# Minibinder substitutions against an HxlR family regulator

The target was an HxlR family transcriptional regulator from Bacteroidota.

Target sequence: MEIEELSTEQKIKHVQDTLFVMSGKWELPVLIAINAGNIRFKDLQRSVPNITTKVLSKELKDLEINKLVVRTIYNTSPVSIEYRVSPYCKSLKPLVDEMIKWGYNHRIEISK

Starting binder sequence: MSKKRKELIDKGLKYADILQDSPEYEKYEYLAIKGAEVAVDDKKSDEELEEIVKILKKAVKEQ

The two are predicted to dock like this:
């Protein structure tokens, strides 16, 4: 896809799709925590400050629907559940890196 | 949402939080997650939620 070939309407729609997934308070923090190795529900709740059980459950469900997180149930004794970032989720890294770079430079700019 | 369904959701979350902090959490992890899902799963009937809440209550009493 070549961005310069898109109409204004198309660019707005694609940005809105991205923001719908990524602009909330919890989506990126939860993904970062999972990617750091916090793959059990309790570990995730402890690693994301102030997230409640209800909110974490909702965020994990939404991330799974958006194909960013894979939920796996193991038939162990007792039964265990793991949450892992999907291969598709790894495609977000370049975007997040650019968001970090831009945010850093933006703070410098507005401090001048 | 009905008052009965809201009460079931509130109980499910309460029991999930208790199991989350259980000394035997590994035994109750699956049930704690099911309890947390009660609040966000809009496809289950009130009867299905009530059954889940009963199971959670029993686990809380036994832990």
């Amino acid at each position: 896809m070549e961005i310069e070939e898109l109409s204004t309407e198309q660019k707005i729609k694609h940005v809105q799709d991205t923001l719908f997934v990524m602009s909330g308070k919890w989506e990126l923090p939860v993904l970062i925590a999972i990617n750091a190795g916090n793959i059990r529900f309790k570990d995730l709740q402890r690693s994301v400050p102030n997230i409640t059980t209800k909110v974490l459950s909702k965020e994990l469900k939404d991330l799974e629907i958006n194909k960013l997180v894979v939920r796996t149930i193991y038939n162990t004794s007792p039964v265990s559940i793991e949450y892992r970032v999907s291969p598709y989720c790894k495609s977000l890294k370049p975007l997040v890196d650019e968001m970090i770079k831009w945010g850093y430079n933006h703070r410098i700019e507005i401090s001048k | 949402m009905s008052k009965k369904r809201k009460e079931l959701i509130d109980k499910g979350l309460k029991y999930a939080d208790i199991l989350q902090d259980s000394p035997e959490y590994e035994k109750y992890e699956y049930l704690a997650i099911k309890g947390a899902e009660v609040a966000v799963d809009d496809k289950k009937s009130d009867e299905e939620l009530e059954e889940i809440v009963k199971i959670l209550k029993k686990a809380v009493k036994e832990q």

All structures and outcomes here come from computational prediction, not measurement, and real binding may differ.

## The surface around target Phe41 and Lys42

The D17Y+Q20F+K27L+E29M mutant was probably a far weaker binder than the starting design, which remained the template. In the template, binder Asp17 hydrogen-bonded to target Thr53, and Glu29 formed a salt bridge with target Arg40. Binder Gln20 lay against target Phe41 and hydrogen-bonded to Lys42 and Gln45, while binder Lys27 only grazed the target. The mutant could not be placed reliably, so the loss of polar partners was just one possible cause.

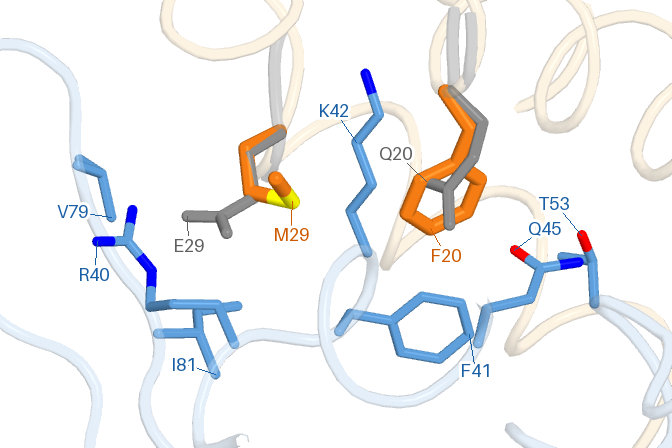
E29M and Q20F overlaid on the template's pose near target Arg40, Phe41 and Lys42, with old side chains gray, new ones orange and target residues blue. Dashes in these pictures mark polar contacts in a single prediction; the description keeps to bonds found in a majority of the models.

Introduced into the template, Q20M+E37Y was a predicted improvement, and this mutant became the new template. Binder Met20, on helix 1, kept the Phe41 contact and the backbone hydrogen bond to Lys42 but gave up the bond to Gln45. On helix 2, Tyr37 traded a salt bridge with target Arg71 for packing on Ser57 and a hydrogen bond to Tyr83. Binder Ala36 and Val40 also gained contacts with target Ser57 and Lys61, respectively. Methionine plausibly suited the aromatic Phe41, though neither substitution was tested alone here.

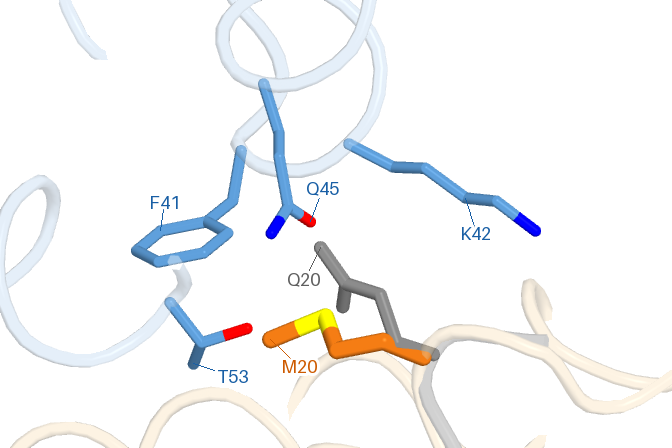
Q20M beside target Phe41, Lys42, Gln45 and Thr53.

## Helix 2 and the target's Lys54 to Lys61 stretch

There was reason to expect that Y25W+E26D+E29M+V40I made binding much weaker. In the template, binder Tyr25 rested on target Lys42, Glu26 brushed Pro78, Glu29 paired with Arg40, and Val40 sat against Ser57, Lys58 and Lys61. No dependable pose emerged. This mutant shared E29M with the first, casting suspicion on the loss of that acid without proving it responsible.

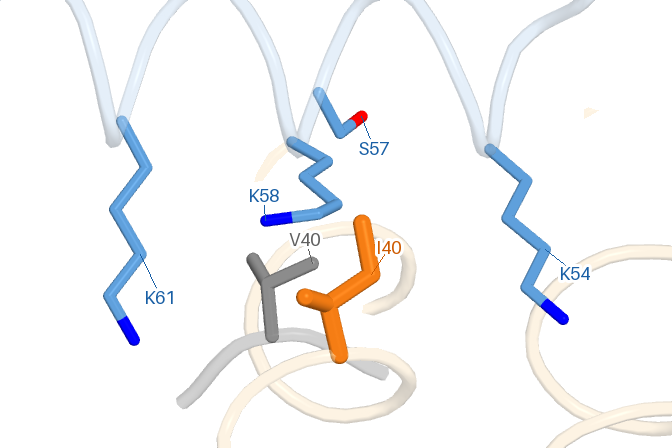
V40I near target Lys54, Ser57, Lys58 and Lys61.

For V40I alone, the computed verdict was a loss. Binder Ile40 touched the same target residues as valine, but the backbone hydrogen bond to Lys61 disappeared. The extra carbon may have shifted the end of helix 2. Binder Glu29 gained a hydrogen bond to the backbone of target Ile81, which apparently did not compensate.

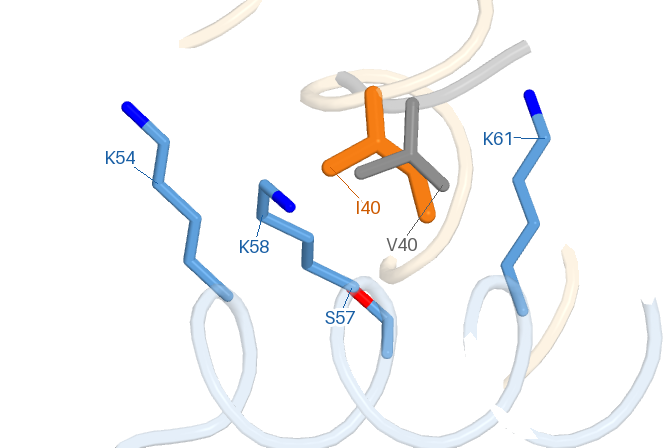
V40I against target Ser57, Lys58 and Lys61.

Next to the template, the I33M mutant was predicted to bind far worse. Binder Ile33 packed on the hydrophobic target residues Phe41 and Ile81, and methionine kept both while also reaching Tyr83. The contacts therefore did not explain the loss. A compact, branched side chain may have fitted this site better than a long, flexible one.

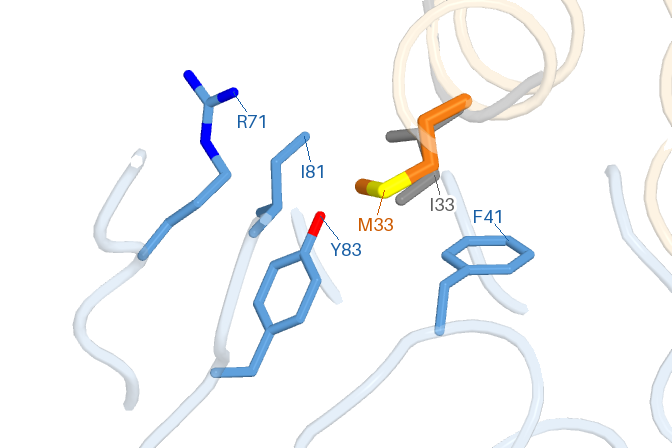
I33M among target Phe41, Arg71, Ile81 and Tyr83.

Against the target, M20E+A36D+V40Y+D42E performed far worse than the template in the prediction and had no credible pose. It put charges at binder position 20, which had packed on target Phe41, and position 36, whose backbone had bonded to Ser57. It also enlarged binder Val40 and lengthened the loop residue Asp42, both near target Lys61. Burying charge and adding bulk could each have been costly.

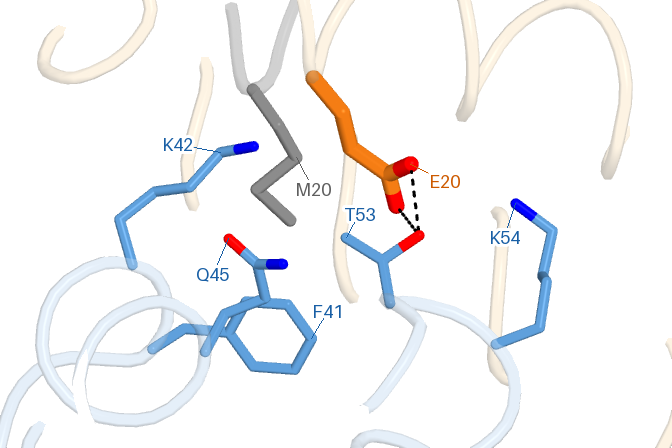
M20E near target Phe41, Lys42 and Gln45.

The M20L+Y30H+V38I+V40I mutant was probably the stronger binder, and it replaced the template. Binder Leu20 packed on target Lys42 as well as Phe41. Binder His30 kept tyrosine's contacts with target Val79 and Ile81 but not Ile73, Ile38 had no lasting target contact, and Ile40 lost its hold on Lys61. Binder Ala36 and Tyr37 lost their hydrogen bonds to the target.

Meanwhile, the unchanged binder Glu29 settled against target Phe41 and hydrogen-bonded to the backbone of Phe41 and Lys42. That closer fit may have outweighed the losses. V40I had been unfavorable alone, so it was either helped by the other substitutions or carried along despite a cost.

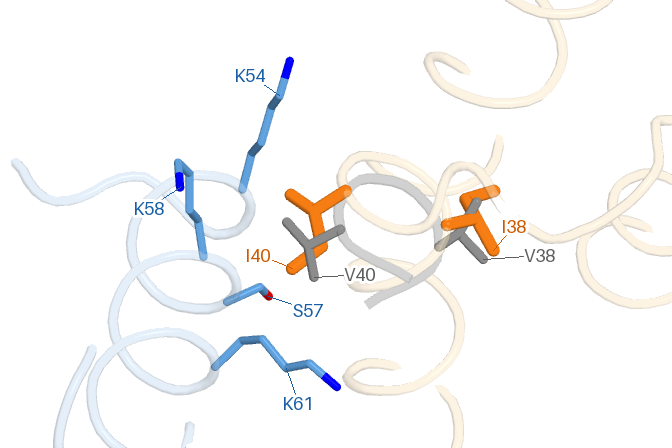
V40I and V38I, with target Lys54, Ser57, Lys58 and Lys61.

## Contacts with target Arg40, Phe41 and Arg71

In this template, E29Q was a large predicted setback. Binder Gln29 hydrogen-bonded to the backbone of target Ile81, abandoning the Arg40 salt bridge and the contacts with Phe41 and Lys42. Binder Asp21 also lost a salt bridge it had formed with target Lys42, and new contacts from binder Glu26 and Ala36 did not make up for this. Glutamine is nearly the same shape as glutamate, which suggested that the negative charge mattered.

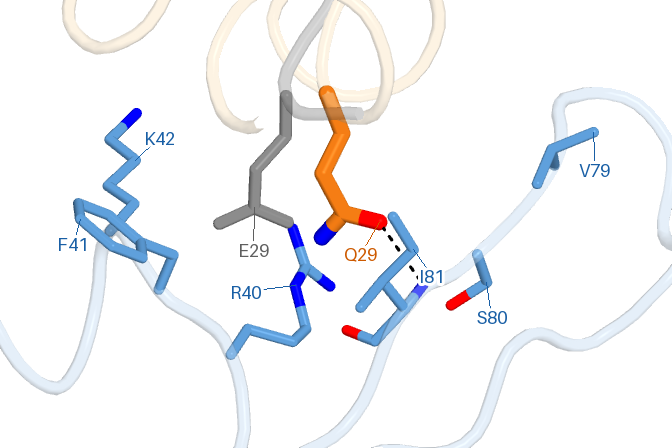
E29Q near target Arg40, Phe41, Lys42 and Ile81.

E29D+Y37E+A39Q+I40R was expected to weaken binding. Binder Asp29 still paired with target Arg40 but lost the contacts with Phe41 and Lys42, perhaps because it was too short. Binder Glu37 regained the bridge to target Arg71, and Gln39 swapped packing on Lys54 for a hydrogen bond to its backbone. Binder Arg40 left target Ser57, stayed on Lys58 and paired with Asp62. New salt bridges thus did not guarantee a better design.

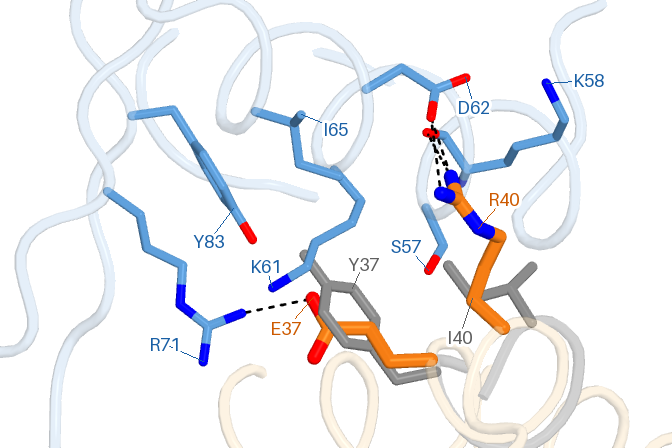
I40R and Y37E near target Ser57, Lys58, Asp62 and Arg71.

For L20Q, the modelled verdict was a loss. Binder Gln20 restored the hydrogen bond to target Gln45 but stopped packing on Lys42. Binder Ala36 and Tyr37 gained contacts, whereas Glu29 lost its grip on target Phe41 and Asp21 its bridge to Lys42. This single substitution showed that leucine was preferred to glutamine, probably because its nonpolar surface supported the neighboring contacts.

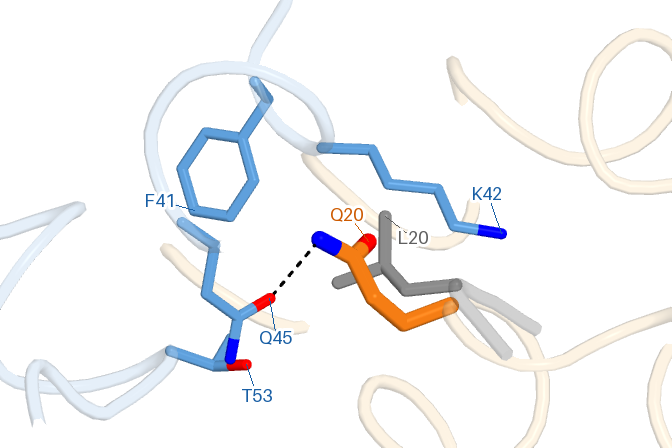
L20Q beside target Phe41, Lys42 and Gln45.

Compared with the template, L20H+E29F+H30E+I33W was computed to bind far worse, and its position on the target was uncertain. It replaced binder Leu20, Glu29 and Ile33, all of which touched target Phe41, and put an acid at position 30, facing the nonpolar target residues Val79 and Ile81. Crowding and mismatched polarity were both plausible causes.

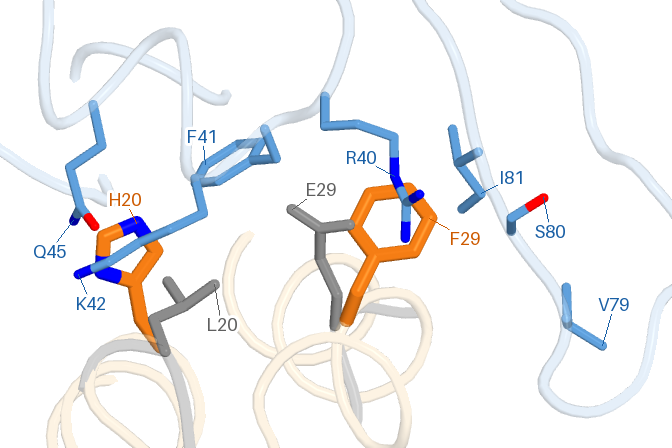
L20H and E29F overlaid on the template's pose near target Arg40, Phe41 and Lys42.

## Around target Ser57 and Lys42

The A36T mutant performed far worse than the template in the model. Binder Ala36 had only skimmed target Thr53 and Ser57, whereas threonine packed on the first and hydrogen-bonded to the second. Binder Leu20 and Ile40 gained contacts too, so the contacts gave no account of the loss. Threonine's lower helix propensity, or its bulk in a narrow gap, may have contributed.

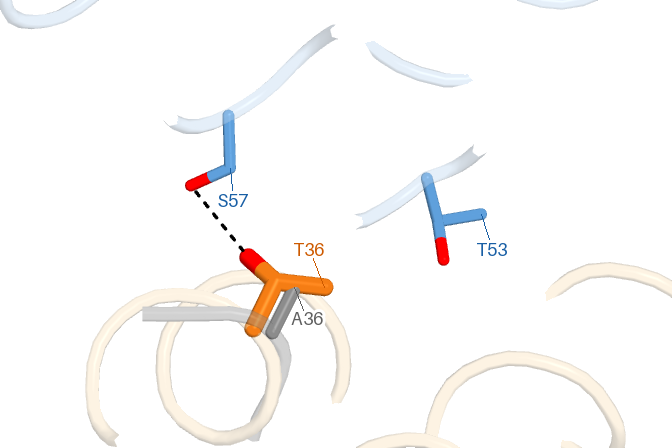
A36T next to target Thr53 and Ser57.

The Y37E mutant was probably a stronger binder than the template and took its place. Binder position 37 exchanged packing on target Ser57 for the original salt bridge with Arg71, a natural pairing on this basic surface. Tyrosine had already lost its hydrogen bond to target Tyr83 and may have had little left to offer. Y37E had also appeared in an unfavorable combination earlier, where the other substitutions presumably masked its benefit.

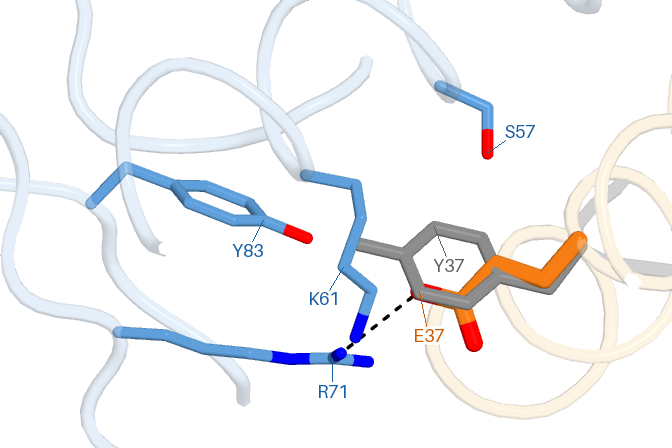
Y37E among target Ser57, Lys61, Arg71 and Tyr83.

Introducing Y25R+A39Y was a predicted setback. Binder Arg25 still lay on target Lys42 but brought its positive charge close to Arg46. Binder Tyr39 kept alanine's packing on target Lys54 and added a hydrogen bond to its backbone. Elsewhere, binder Ala36 gained a bond to target Ser57 and His30 lost Ile81. Charge repulsion was a reasonable explanation, although the two substitutions were not separated.

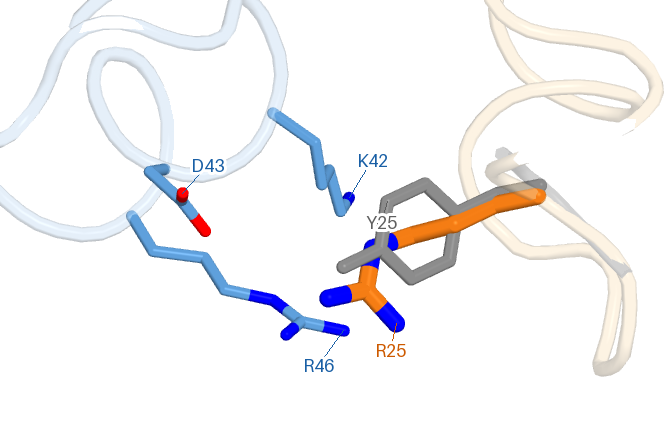
Y25R near target Lys42, Asp43 and Arg46.

## The target's Phe41 and Ile81 patch and its rim

There was reason to expect much weaker binding from H30P+I33L. Binder Pro30 kept the contact with target Val79 but lost Ile81, while Leu33 still packed on Phe41 and Ile81. Proline lacks the backbone NH needed for helical hydrogen bonding and may have distorted helix 2. Leucine's different branching could also have mattered.

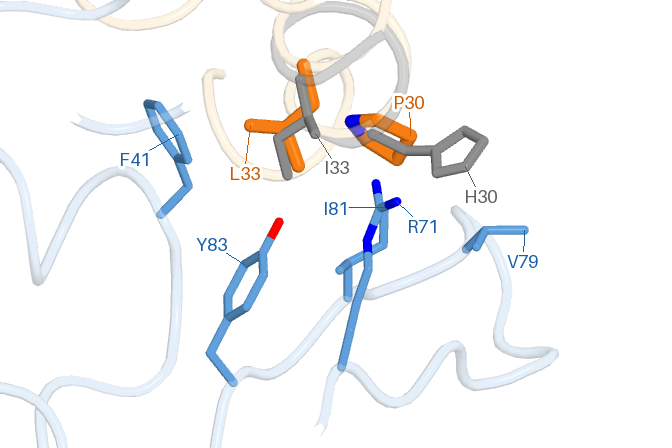
I33L and H30P facing target Phe41, Val79 and Ile81.

For D21Y, the predicted verdict was a large loss. Binder Asp21 had formed a salt bridge with target Lys42, whereas tyrosine made only glancing contact with Lys42 and Gln45. Binder His30 also slipped off target Ile81. The aromatic ring apparently offered little to replace the charge pair.

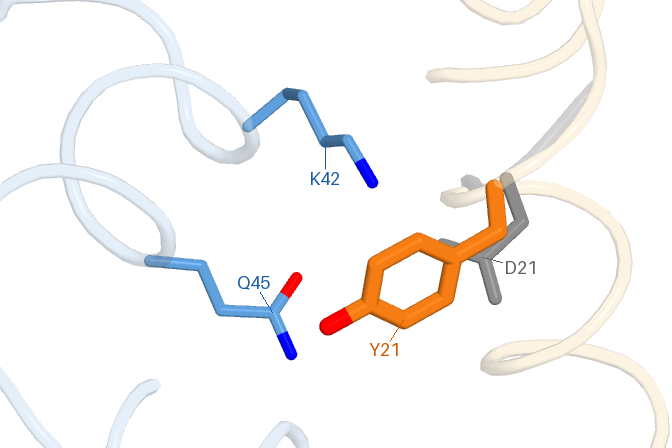
D21Y beside target Lys42 and Gln45.

Next to the template, the I33V+A36L mutant was modelled as binding far worse, and it adopted a different pose. Binder Val33 left target Phe41 and Ile81 for Thr53 and Lys54, while Leu36 packed on Phe41, away from alanine's place near Thr53 and Ser57. Shrinking one side chain and enlarging another on the same helix face probably spoiled the original fit.

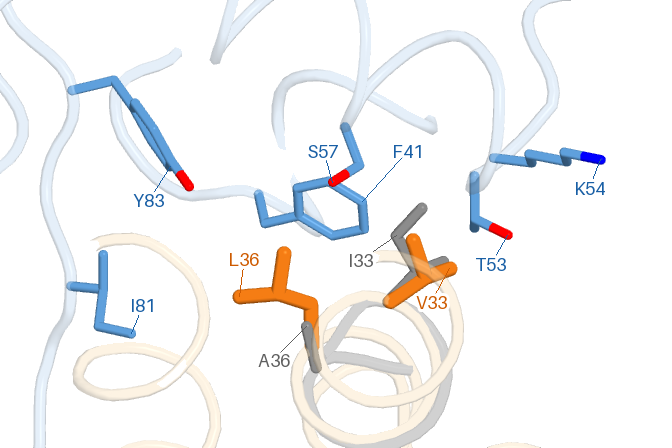
I33V and A36L near target Phe41, Thr53, Lys54 and Ile81, with the old binder overlaid on the new pose.

## The interface as a whole

The best design was the template produced by Y37E. It differed from the start by Q20L+Y30H+V38I+V40I, had a confidently modelled interface and was predicted to bind far better.

Final binder sequence: MSKKRKELIDKGLKYADILLDSPEYEKYEHLAIKGAEIAIDDKKSDEELEEIVKILKKAVKEQ

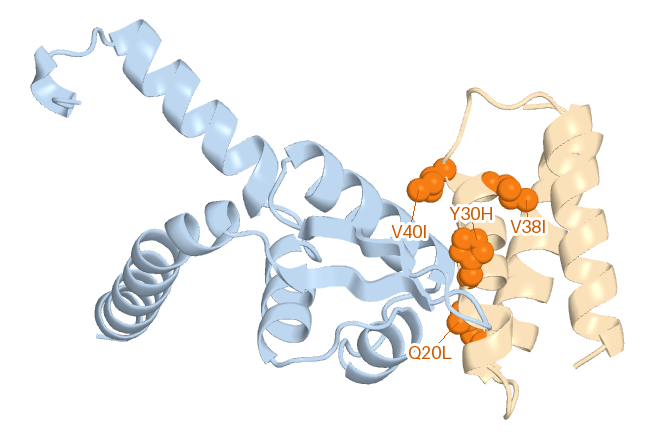
The final complex, with the target pale blue, the binder pale orange and side chains that differ from the start as orange spheres.

The predictions favored a close nonpolar fit around target Phe41, supplied by binder Leu20 and Ile33, with acidic residues meeting the surrounding positive charges. Binder Asp21 paired with target Lys42 and Glu37 with Arg71. Binder Glu29 paired with target Arg40 and seemed to need both its charge and its length to reach the nearby backbone as well.

The remaining contacts came from binder Leu13 and Ala39 on target Lys54, Asp17 on Thr53, Tyr25 on Lys42, His30 on Val79 and Ile81, and Ile40 on Ser57, Lys58 and Lys61. None of these, nor binder Ile38, was shown to be an improvement by itself.

The predictions argued against removing the binder's paired acids, replacing Ile33 or enlarging Ala36. With less certainty, they also disfavored proline within helix 2 and positive charge near target Arg46. Additional contacts often accompanied weaker predicted binding, so this target seemed to reward well-fitted side chains and matched charges more than extra bulk.